# Tuning a minibinder against a symmetrical bis(5'-nucleosyl)-tetraphosphatase

The target was the symmetrical bis(5'-nucleosyl)-tetraphosphatase of a Chloroflexota bacterium, or possibly one domain of it. The site was a mostly helical surface with adjoining loops, carrying a mix of charged, polar and hydrophobic side chains.

Target sequence: MLRKLETYLENKILTLPSWLSAHLKRTADIAVELANIHEADPTRCKLSALAHDIAKTYDNIDLIKIARTNNLECSEFEFSHPEVLHGPVAAFHLNEYISEDISLFNSIRWHTSGNKNFDTENKIVFMSDKIDPNKINKRPELNKIKDLAYKNLDHSIIEFFETQFDYLTKNNIDIHPESKKYYEYLT

Starting minibinder, 68 residues: DDDDDDDDDDDPESPELLRLMFAFMNILLQFYDELKASGSPSSDPDKRLFDEFWERYRALYKKVKRRR

Modelled complex:
């Protein structure tokens, strides 16, 4: 199954815009580094990182349609904030490869918000995305969580949420309820 | 996720009109799903009609989205 997933992702990435494929490749490189440090499977973390944003090219209205017409399990919050539906939609497109592997599924389905059921692989993929150099360049306050991710995953996630919740609140942007639940679970 | 700035769950805020279009589409799709559940033999003709409406609604959505 992992080889079939890898082959699919290699071909899929070739169809994506260069900015997205570059993001996925940077995230995958970081995920391998974190996996080696935190003693997780680097191949699983790499593939999850390559997969996490493959549905990012859909317009938000198309994400709503896909999620509704295929009866994806999404919350009212997610349907009213359809930009976060690219996680569930990506997991749906990869269902053939990941449906029997809850850890791979969670890395993709919940990569935007986090989830209290995250295992070590999920945490690695989550943080690999948040510490992408392009993201840190735009928001230098995130630079401190980069070092934490290489030392202590849970502390890096806590610090990320504290920084992110402050940012979202200051900009009057709603916070994903699953992010709040995960933060409460960790603290 | 698209919170990249990549970063879409933080930015940008959707104009009120786009948020209304999301809400309307959610209601319409739920209604269509209920219609399918209640009248199974006619699913294919109703699906074609809905797909035609969808393409027109998507075109309108794209025009509104370009208005910023």
């Amino acid at each position: 199954m992992l080889r079939k997933l890898e082959t699919y992702l290699e071909n899929k990435i070739l169809t994506l815009p260069s900015w997205l494929s570059a993001h996925l490749k940077r995230t995958a490189d970081i995920a391998v580094e974190l996996a080696n440090i935190h003693e997780a499977d680097p191949t699983r973390c790499k593939l999850s990182a390559l997969a996490h944003d493959i549905a990012k090219t859909y317009d938000n209205i198309d994400l709503i349609k896909i999620a509704r017409t295929n009866n994806l399990e999404c919350s009212e919050f997610e349907f009213s904030h359809p930009e976060v539906l690219h996680g569930p939609v990506a997991a749906f497109h990869l269902n053939e490869y990941i449906s029997e592997d809850i850890s791979l599924f969670n890395s993709i389905r919940w990569h935007t918000s986090g989830n209290k059921n995250f295992d070590t692989e999920n945490k690695i993929v989550f943080m690999s995305d948040k510490i992408d150099p392009n993201k840190i360049n735009k928001r230098p306050e995130l630079n401190k969580i980069k070092d934490l991710a290489y030392k202590n995953l849970d502390h890096s996630i806590i610090e990320f949420f504290e920084t992110q919740f402050d940012y979202l609140t200051k900009n009057n942007i709603d916070i994903h309820p699953e992010s709040k639940k995960y933060y409460e679970y960790l603290t | 996720d698209d919170d990249d700035d990549d970063d879409d769950d933080d930015d940008p805020e959707s104009p009120e009109l786009l948020r209304l279009m999301f809400a309307f589409m959610n209601i319409l799709l739920q209604f269509y799903d209920e219609l399918k559940a209640s009248g199974s033999p006619s699913s294919d003709p109703d699906k074609r009609l809905f797909d035609e409406f969808w393409e027109r609604y998507r075109a309108l959505y794209k025009k509104v989205k370009r208005r910023r």

All structures and binding outcomes here were computer predictions, with nothing measured at the bench. Each variant was made from the incumbent, meaning the best design up to that point.

## 1. D6E/D10V/N26M

D6E/D10V/N26M came out behind the starting design in the prediction. In the binder's acidic N-terminal loop, Asp6 grew longer and Asp10 became hydrophobic, while Asn26 in helix 1 traded its amide for a flexible thioether. Neither design could be placed reliably on the target, so no contacts explained the drop. The start remained the incumbent.

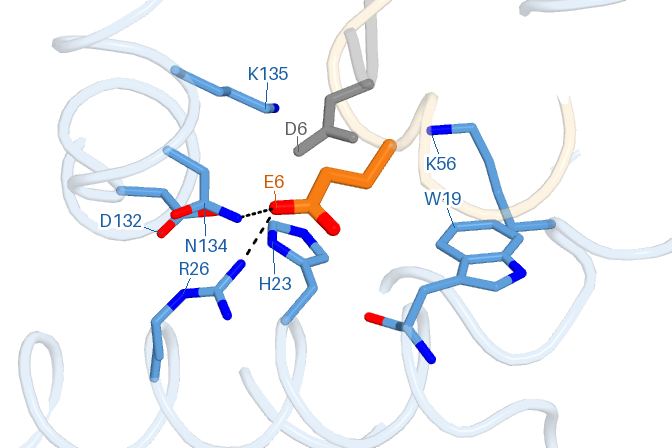
D6E, with the old side chain in gray, the new one in orange, and target residues including Trp19, Lys56 and Lys135 in blue. Only one of the repeated predictions is pictured each time, with dashes for its possible hydrogen bonds; the text counts only contacts that most of the models share.

## 2. P15R

P15R left predicted binding essentially unchanged. It replaced a rigid proline near the beginning of helix 1 with a long, positively charged side chain. The binding mode was still uncertain, and the swap was not kept.

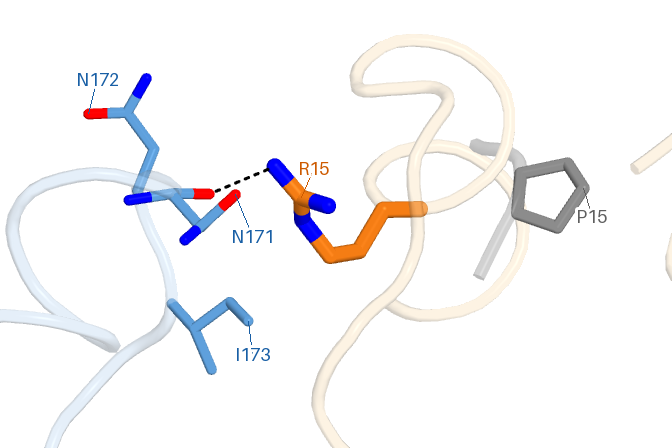
P15R with target Asn171, Asn172 and Ile173.

## 3. N26E/K62R

N26E/K62R was predicted to boost binding and became the incumbent. The binder now had a well-defined position, with its Glu26 in helix 1 salt-bridged to target Arg68. In helix 2, binder Arg62 lay against target Asp59 and formed a salt bridge with it. Complementary charges on both helices plausibly settled the orientation, though neither swap was tested alone.

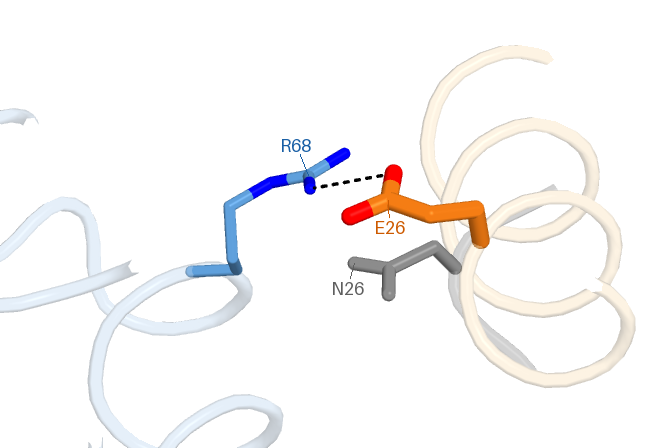
N26E with target Arg68, the old binder laid onto the new pose.

## 4. F24I/E26Q/W54F

F24I/E26Q/W54F was far inferior by the score and was dropped. In the incumbent, binder Phe24 in helix 1 had no consistent partner, while Trp54 in helix 2 rested on target Ile61 and Lys65 and hydrogen-bonded to target Asp62. The variant gave up that indole, along with the charge that had paired with target Arg68, and no longer docked convincingly. Either loss could have mattered.

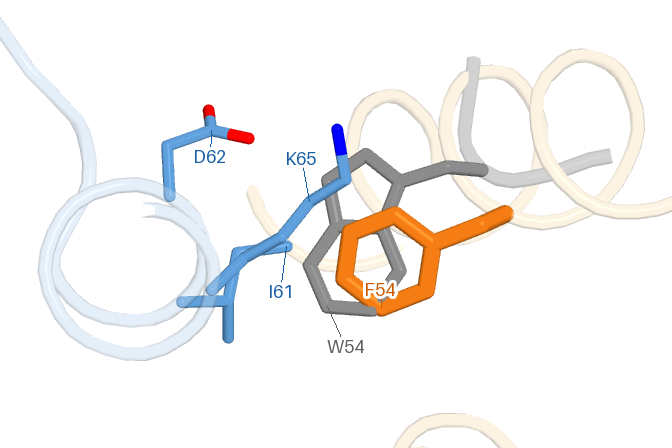
W54F with target Ile61, Asp62 and Lys65, the variant laid onto the earlier design's pose.

## 5. W54F

W54F alone was predicted to diminish binding sharply, so the incumbent stood. This swap was enough to make the placement unreliable. Phenylalanine is smaller than tryptophan and has no side-chain hydrogen-bond donor, which suggested that this version of the binder relied on the indole's bulk or its bond to target Asp62.

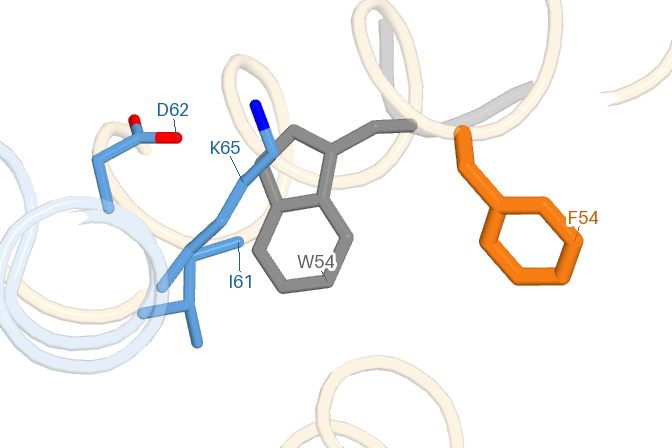
The single swap W54F, overlaid on the earlier design's pose, with target Ile61, Asp62 and Lys65.

## 6. D8A/E26N/W54F

D8A/E26N/W54F came out ahead in the prediction, and all three swaps were carried forward. Binder Asn26, the original residue, replaced the salt bridge with hydrogen bonds to target Arg68 and the backbone of target Phe79. Binder Phe54 sat against target Ile61, Asp62 and Lys65. In the binder's loop, Asp8 had grazed target Glu83, whereas Ala8 had no regular partner.

The binder also shifted. Its Phe22 gained packing against target Asn60 and Pro82, and its Leu29 against target Ile64. Its Asp6 lost a salt bridge to target Lys135, and its Met25 and Tyr32 left target Ile64 and Thr69, respectively.

W54F, so costly alone, was thus accommodated in different company. Perhaps the shifted arrangement no longer needed the indole, but no single swap could take the credit.

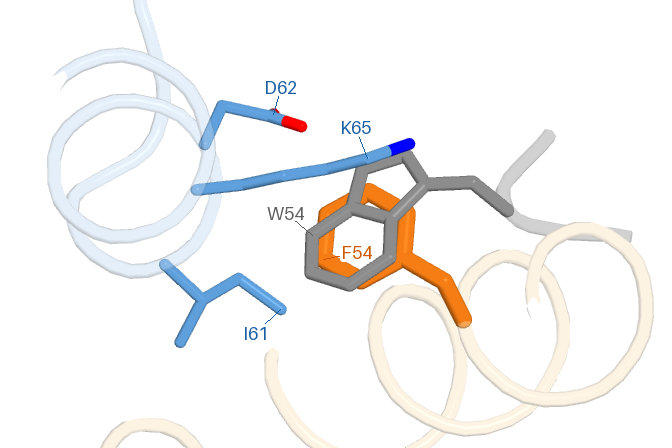
W54F with target Ile61, Asp62 and Lys65.

## 7. F22L/L29F/Y57H

F22L/L29F/Y57H was computed to be highly unfavorable and was discarded. On binder helix 1, Phe22 had covered target Asn60, Ile61, Ile64 and Pro82, and Leu29 had fitted against target Ile64, Lys65 and Arg68. Tyr57 on binder helix 2 had only brushed target Ile61. The variant had no dependable binding mode. Shrinking one well-packed side chain while enlarging another may have spoiled the fit, although the histidine could also have contributed.

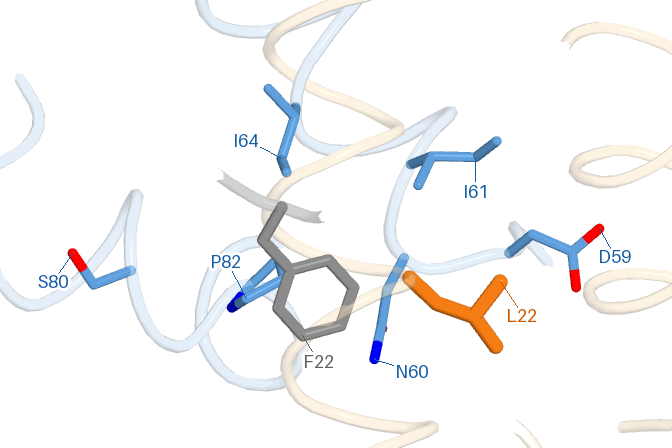
F22L with target residues including Asn60, Ile61, Ile64 and Pro82, the variant laid onto the earlier design's pose.

## 8. D5V/F54W

The D5V/F54W variant was predicted to bind more weakly and was not retained. Asp5 in the binder's loop had leaned on target Lys56, close to the like charge of target Asp53, while Val5 merely skimmed target Lys138. Binder Trp54 kept the packing partners of Phe54 without regaining its hydrogen bond to target Asp62.

As the binder moved, its Gln30 left target Arg68 and its Asp51 lost a salt bridge to target Lys65. Those losses might account for the decline, but could not be assigned to either swap.

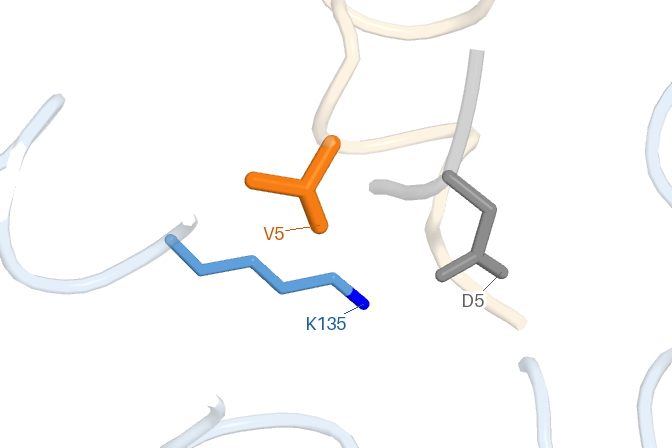
D5V with target Lys135, the old binder laid onto the new pose.

## 9. F22I/Q30Y

F22I/Q30Y, both in helix 1, was inferior by the score, leaving the incumbent in place. Binder Ile22 still reached target Ile64 and Pro82, but no longer Asn60 or Ile61. Binder Tyr30 hardly met target Arg68, where the glutamine had packed. A shift brought binder Asn26 against target Ile64 and gave binder Arg62 a salt bridge to target Asp62, evidently without compensating. As in variant 7, an aliphatic residue at binder position 22 seemed a poor substitute for a broad ring, though neither variant isolated that swap.

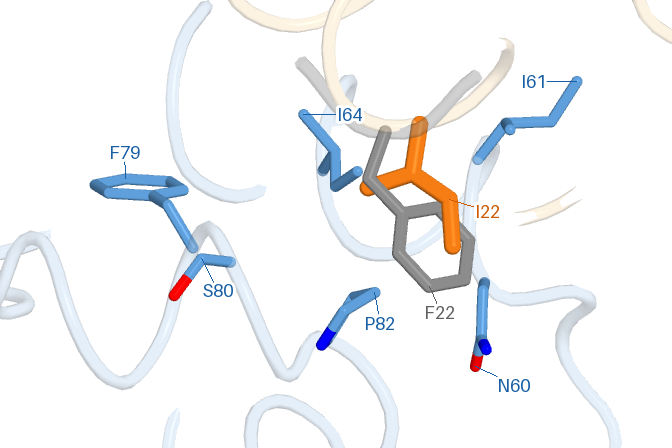
F22I with target residues including Asn60, Ile61, Ile64 and Pro82.

## 10. R58Q

R58Q was predicted to diminish binding and was set aside. Arg58 in binder helix 2 had packed against target Ile61 and formed a salt bridge with target Asp62. Glutamine preserved the packing but offered the aspartate only a neutral hydrogen bond, so the charge was probably what counted. Binder Arg19 gained a backbone hydrogen bond to target Ser80, packing with target His81 and a salt bridge to target Glu83, yet these did not make up the difference.

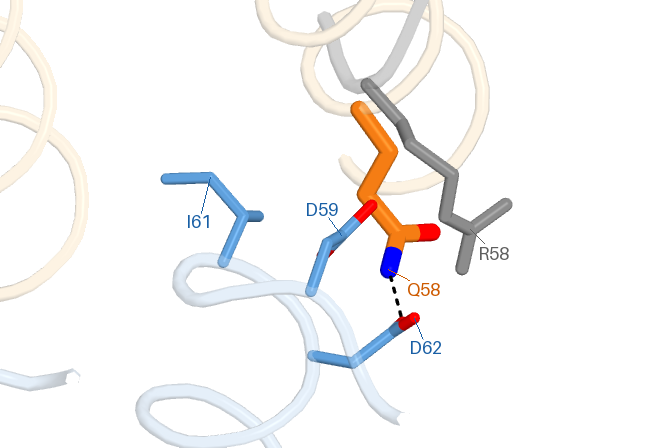
R58Q with target Asp59, Ile61 and Asp62.

## 11. F22Y

With F22Y, the design was predicted to bind more tightly, making it the new incumbent. Binder Tyr22 kept the ring's contacts with target Asn60, Ile61, Ile64 and Pro82 and added a hydrogen bond to that asparagine. The pose adjusted, bringing binder Met25 against target Lys65. Tyrosine likely suited this spot because it could cover the hydrophobic patch and also satisfy its polar edge.

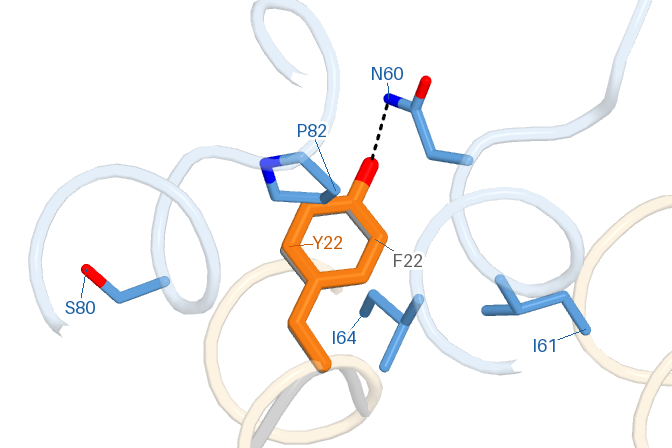
F22Y with target Asn60, Ile61, Ile64, Ser80 and Pro82.

## 12. D33L

D33L was computed to be favorable and was kept. Asp33 in binder helix 1 had made no lasting contact, whereas leucine settled against target Arg68 and Thr69. Binder Met25 lost its contact with target Lys65. An acid might look like the natural neighbor for arginine, but arginine's methylenes and threonine's methyl also offer nonpolar surface, which leucine probably used.

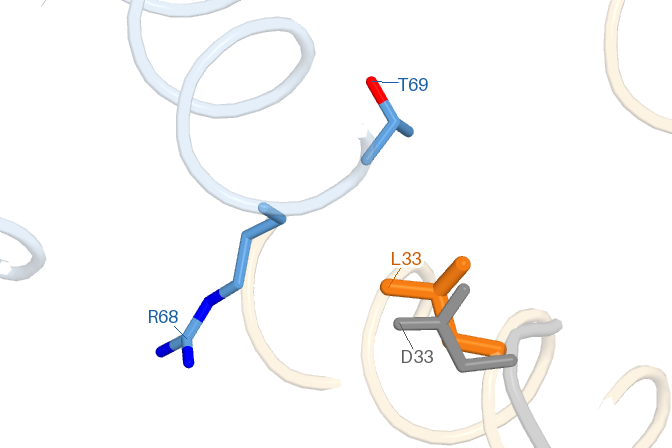
D33L with target Arg68 and Thr69.

## 13. D10H/E13P/Y22H

D10H/E13P/Y22H came out far behind in the prediction, and the incumbent held. Asp10 in the binder's loop had lightly touched target Thr112, Lys130 and Lys135, and binder Glu13 had rested on target Ile173. Proline may have disturbed the start of helix 1, and the smaller histidine may not have reproduced binder Tyr22's packing and hydrogen bond to target Asn60. Without a trustworthy placement for the variant, the cause stayed open.

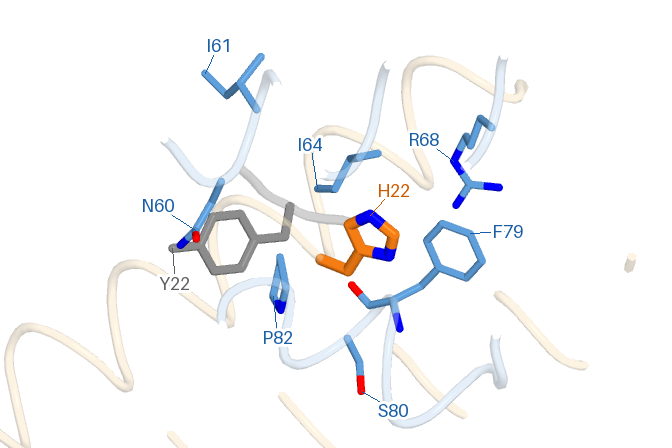
Y22H with target residues including Asn60, Ile61, Ile64 and Pro82, the variant laid onto the earlier design's pose.

## 14. D3E/D7P/P15R

D3E/D7P/P15R was superior by the score and took over as incumbent. Binder positions 3 and 15 had lacked stable contacts. Now Glu3 grazed target Trp19 and Lys138, and Arg15 hydrogen-bonded to the backbone of target Asn171. Binder Pro7 exchanged the aspartate's salt bridge to target Lys138 for packing against target Glu83 and Ile173.

In the shifted pose, binder Asp5 and Asp6 hydrogen-bonded to target Asn60 and Tyr167, respectively, although Asp5 also approached the like charge of target Glu83. Binder Ala8 left target Lys56, and binder Asp51 lost its salt bridge to target Lys65. Proline may have stiffened the loop in a useful shape. P15R had been neutral in the starting design, and its share here was unresolved.

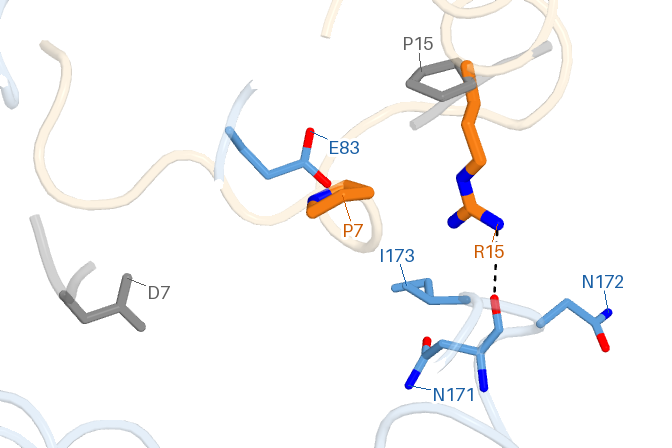
D7P and P15R with target Glu83, Asn171, Asn172 and Ile173, the old binder laid onto the new pose.

## 15. Y57L

Y57L was computed to be unfavorable and was not adopted. Tyr57 in binder helix 2 had by now come to pack against target Ile61, which leucine scarcely reached. The ring's reach was probably worth more than what changed elsewhere: binder Met25 met target Ile64, and binder Glu3 formed a salt bridge with target Arg26 while nearing the like charge of target Asp132.

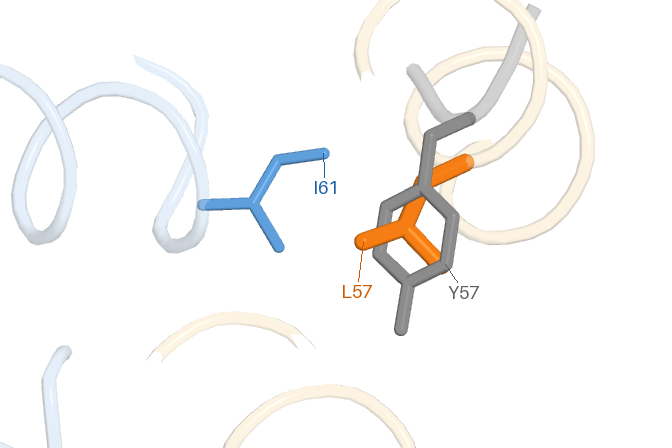
Y57L with target Ile61.

## 16. S38K

S38K came out about level in the prediction, so the incumbent kept its serine. Neither side chain at this helix 1 position engaged the target consistently, which probably explained why the added charge mattered so little.

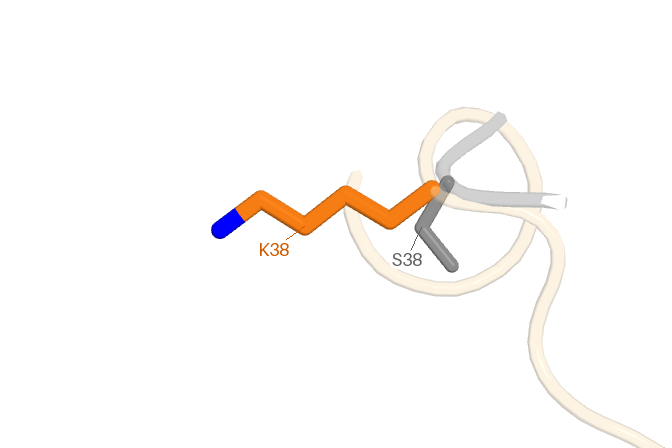
S38K, with no target residue close enough to be drawn.

## The best design and what this target favored

Variant 14 was the best overall, far superior to the start by the score and with a confidently predicted interface. Its net changes were D3E/D7P/D8A/P15R/F22Y/D33L/W54F/K62R.

Final sequence: DDEDDDPADDDPESRELLRLMYAFMNILLQFYLELKASGSPSSDPDKRLFDEFFERYRALYRKVKRRR

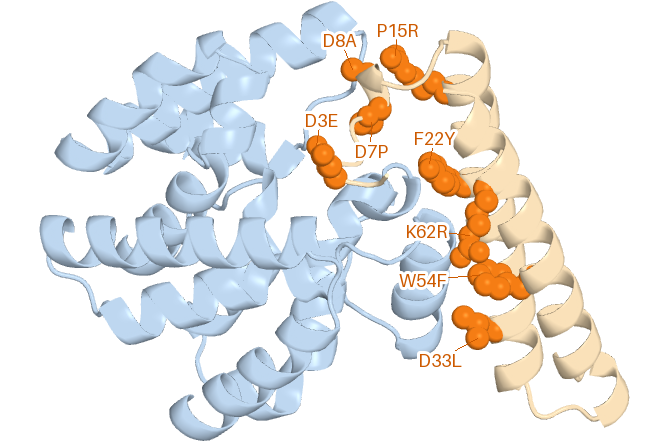
The whole final complex, with the target in pale blue, the binder in pale orange, and side chains that differ from the start as orange spheres.

The predictions favored covering target Ile61, Ile64 and Pro82 while pairing with the polar groups around them. On binder helix 1, that meant a broad aromatic ring at position 22, preferably tyrosine for its hydrogen bond to target Asn60. Leucines at 29 and 33 extended the packing to target Arg68 and Thr69, and binder Asn26 and Gln30 also engaged that arginine.

On binder helix 2, the favored design gathered the rings of Phe54, Tyr57 and Tyr61 around target Ile61, with binder Arg58 and Arg62 answering target Asp62 and Asp59, respectively. Near the binder's N-terminus, its Asp4 paired with target Lys56, while its Asp6, Pro7, Ala8 and Arg15 reached the target patch around Tyr167, Asn171 and Ile173.

The predictions argued against neutralizing binder Arg58 or trading Tyr57 for leucine. Smaller residues at binder position 22 and a bulkier one at 29 appeared only in losing variants, though always alongside other swaps. Position 54 depended on context: phenylalanine was strongly disfavored in one background yet belonged to the best design, so a rejected swap could be worth retesting in combination.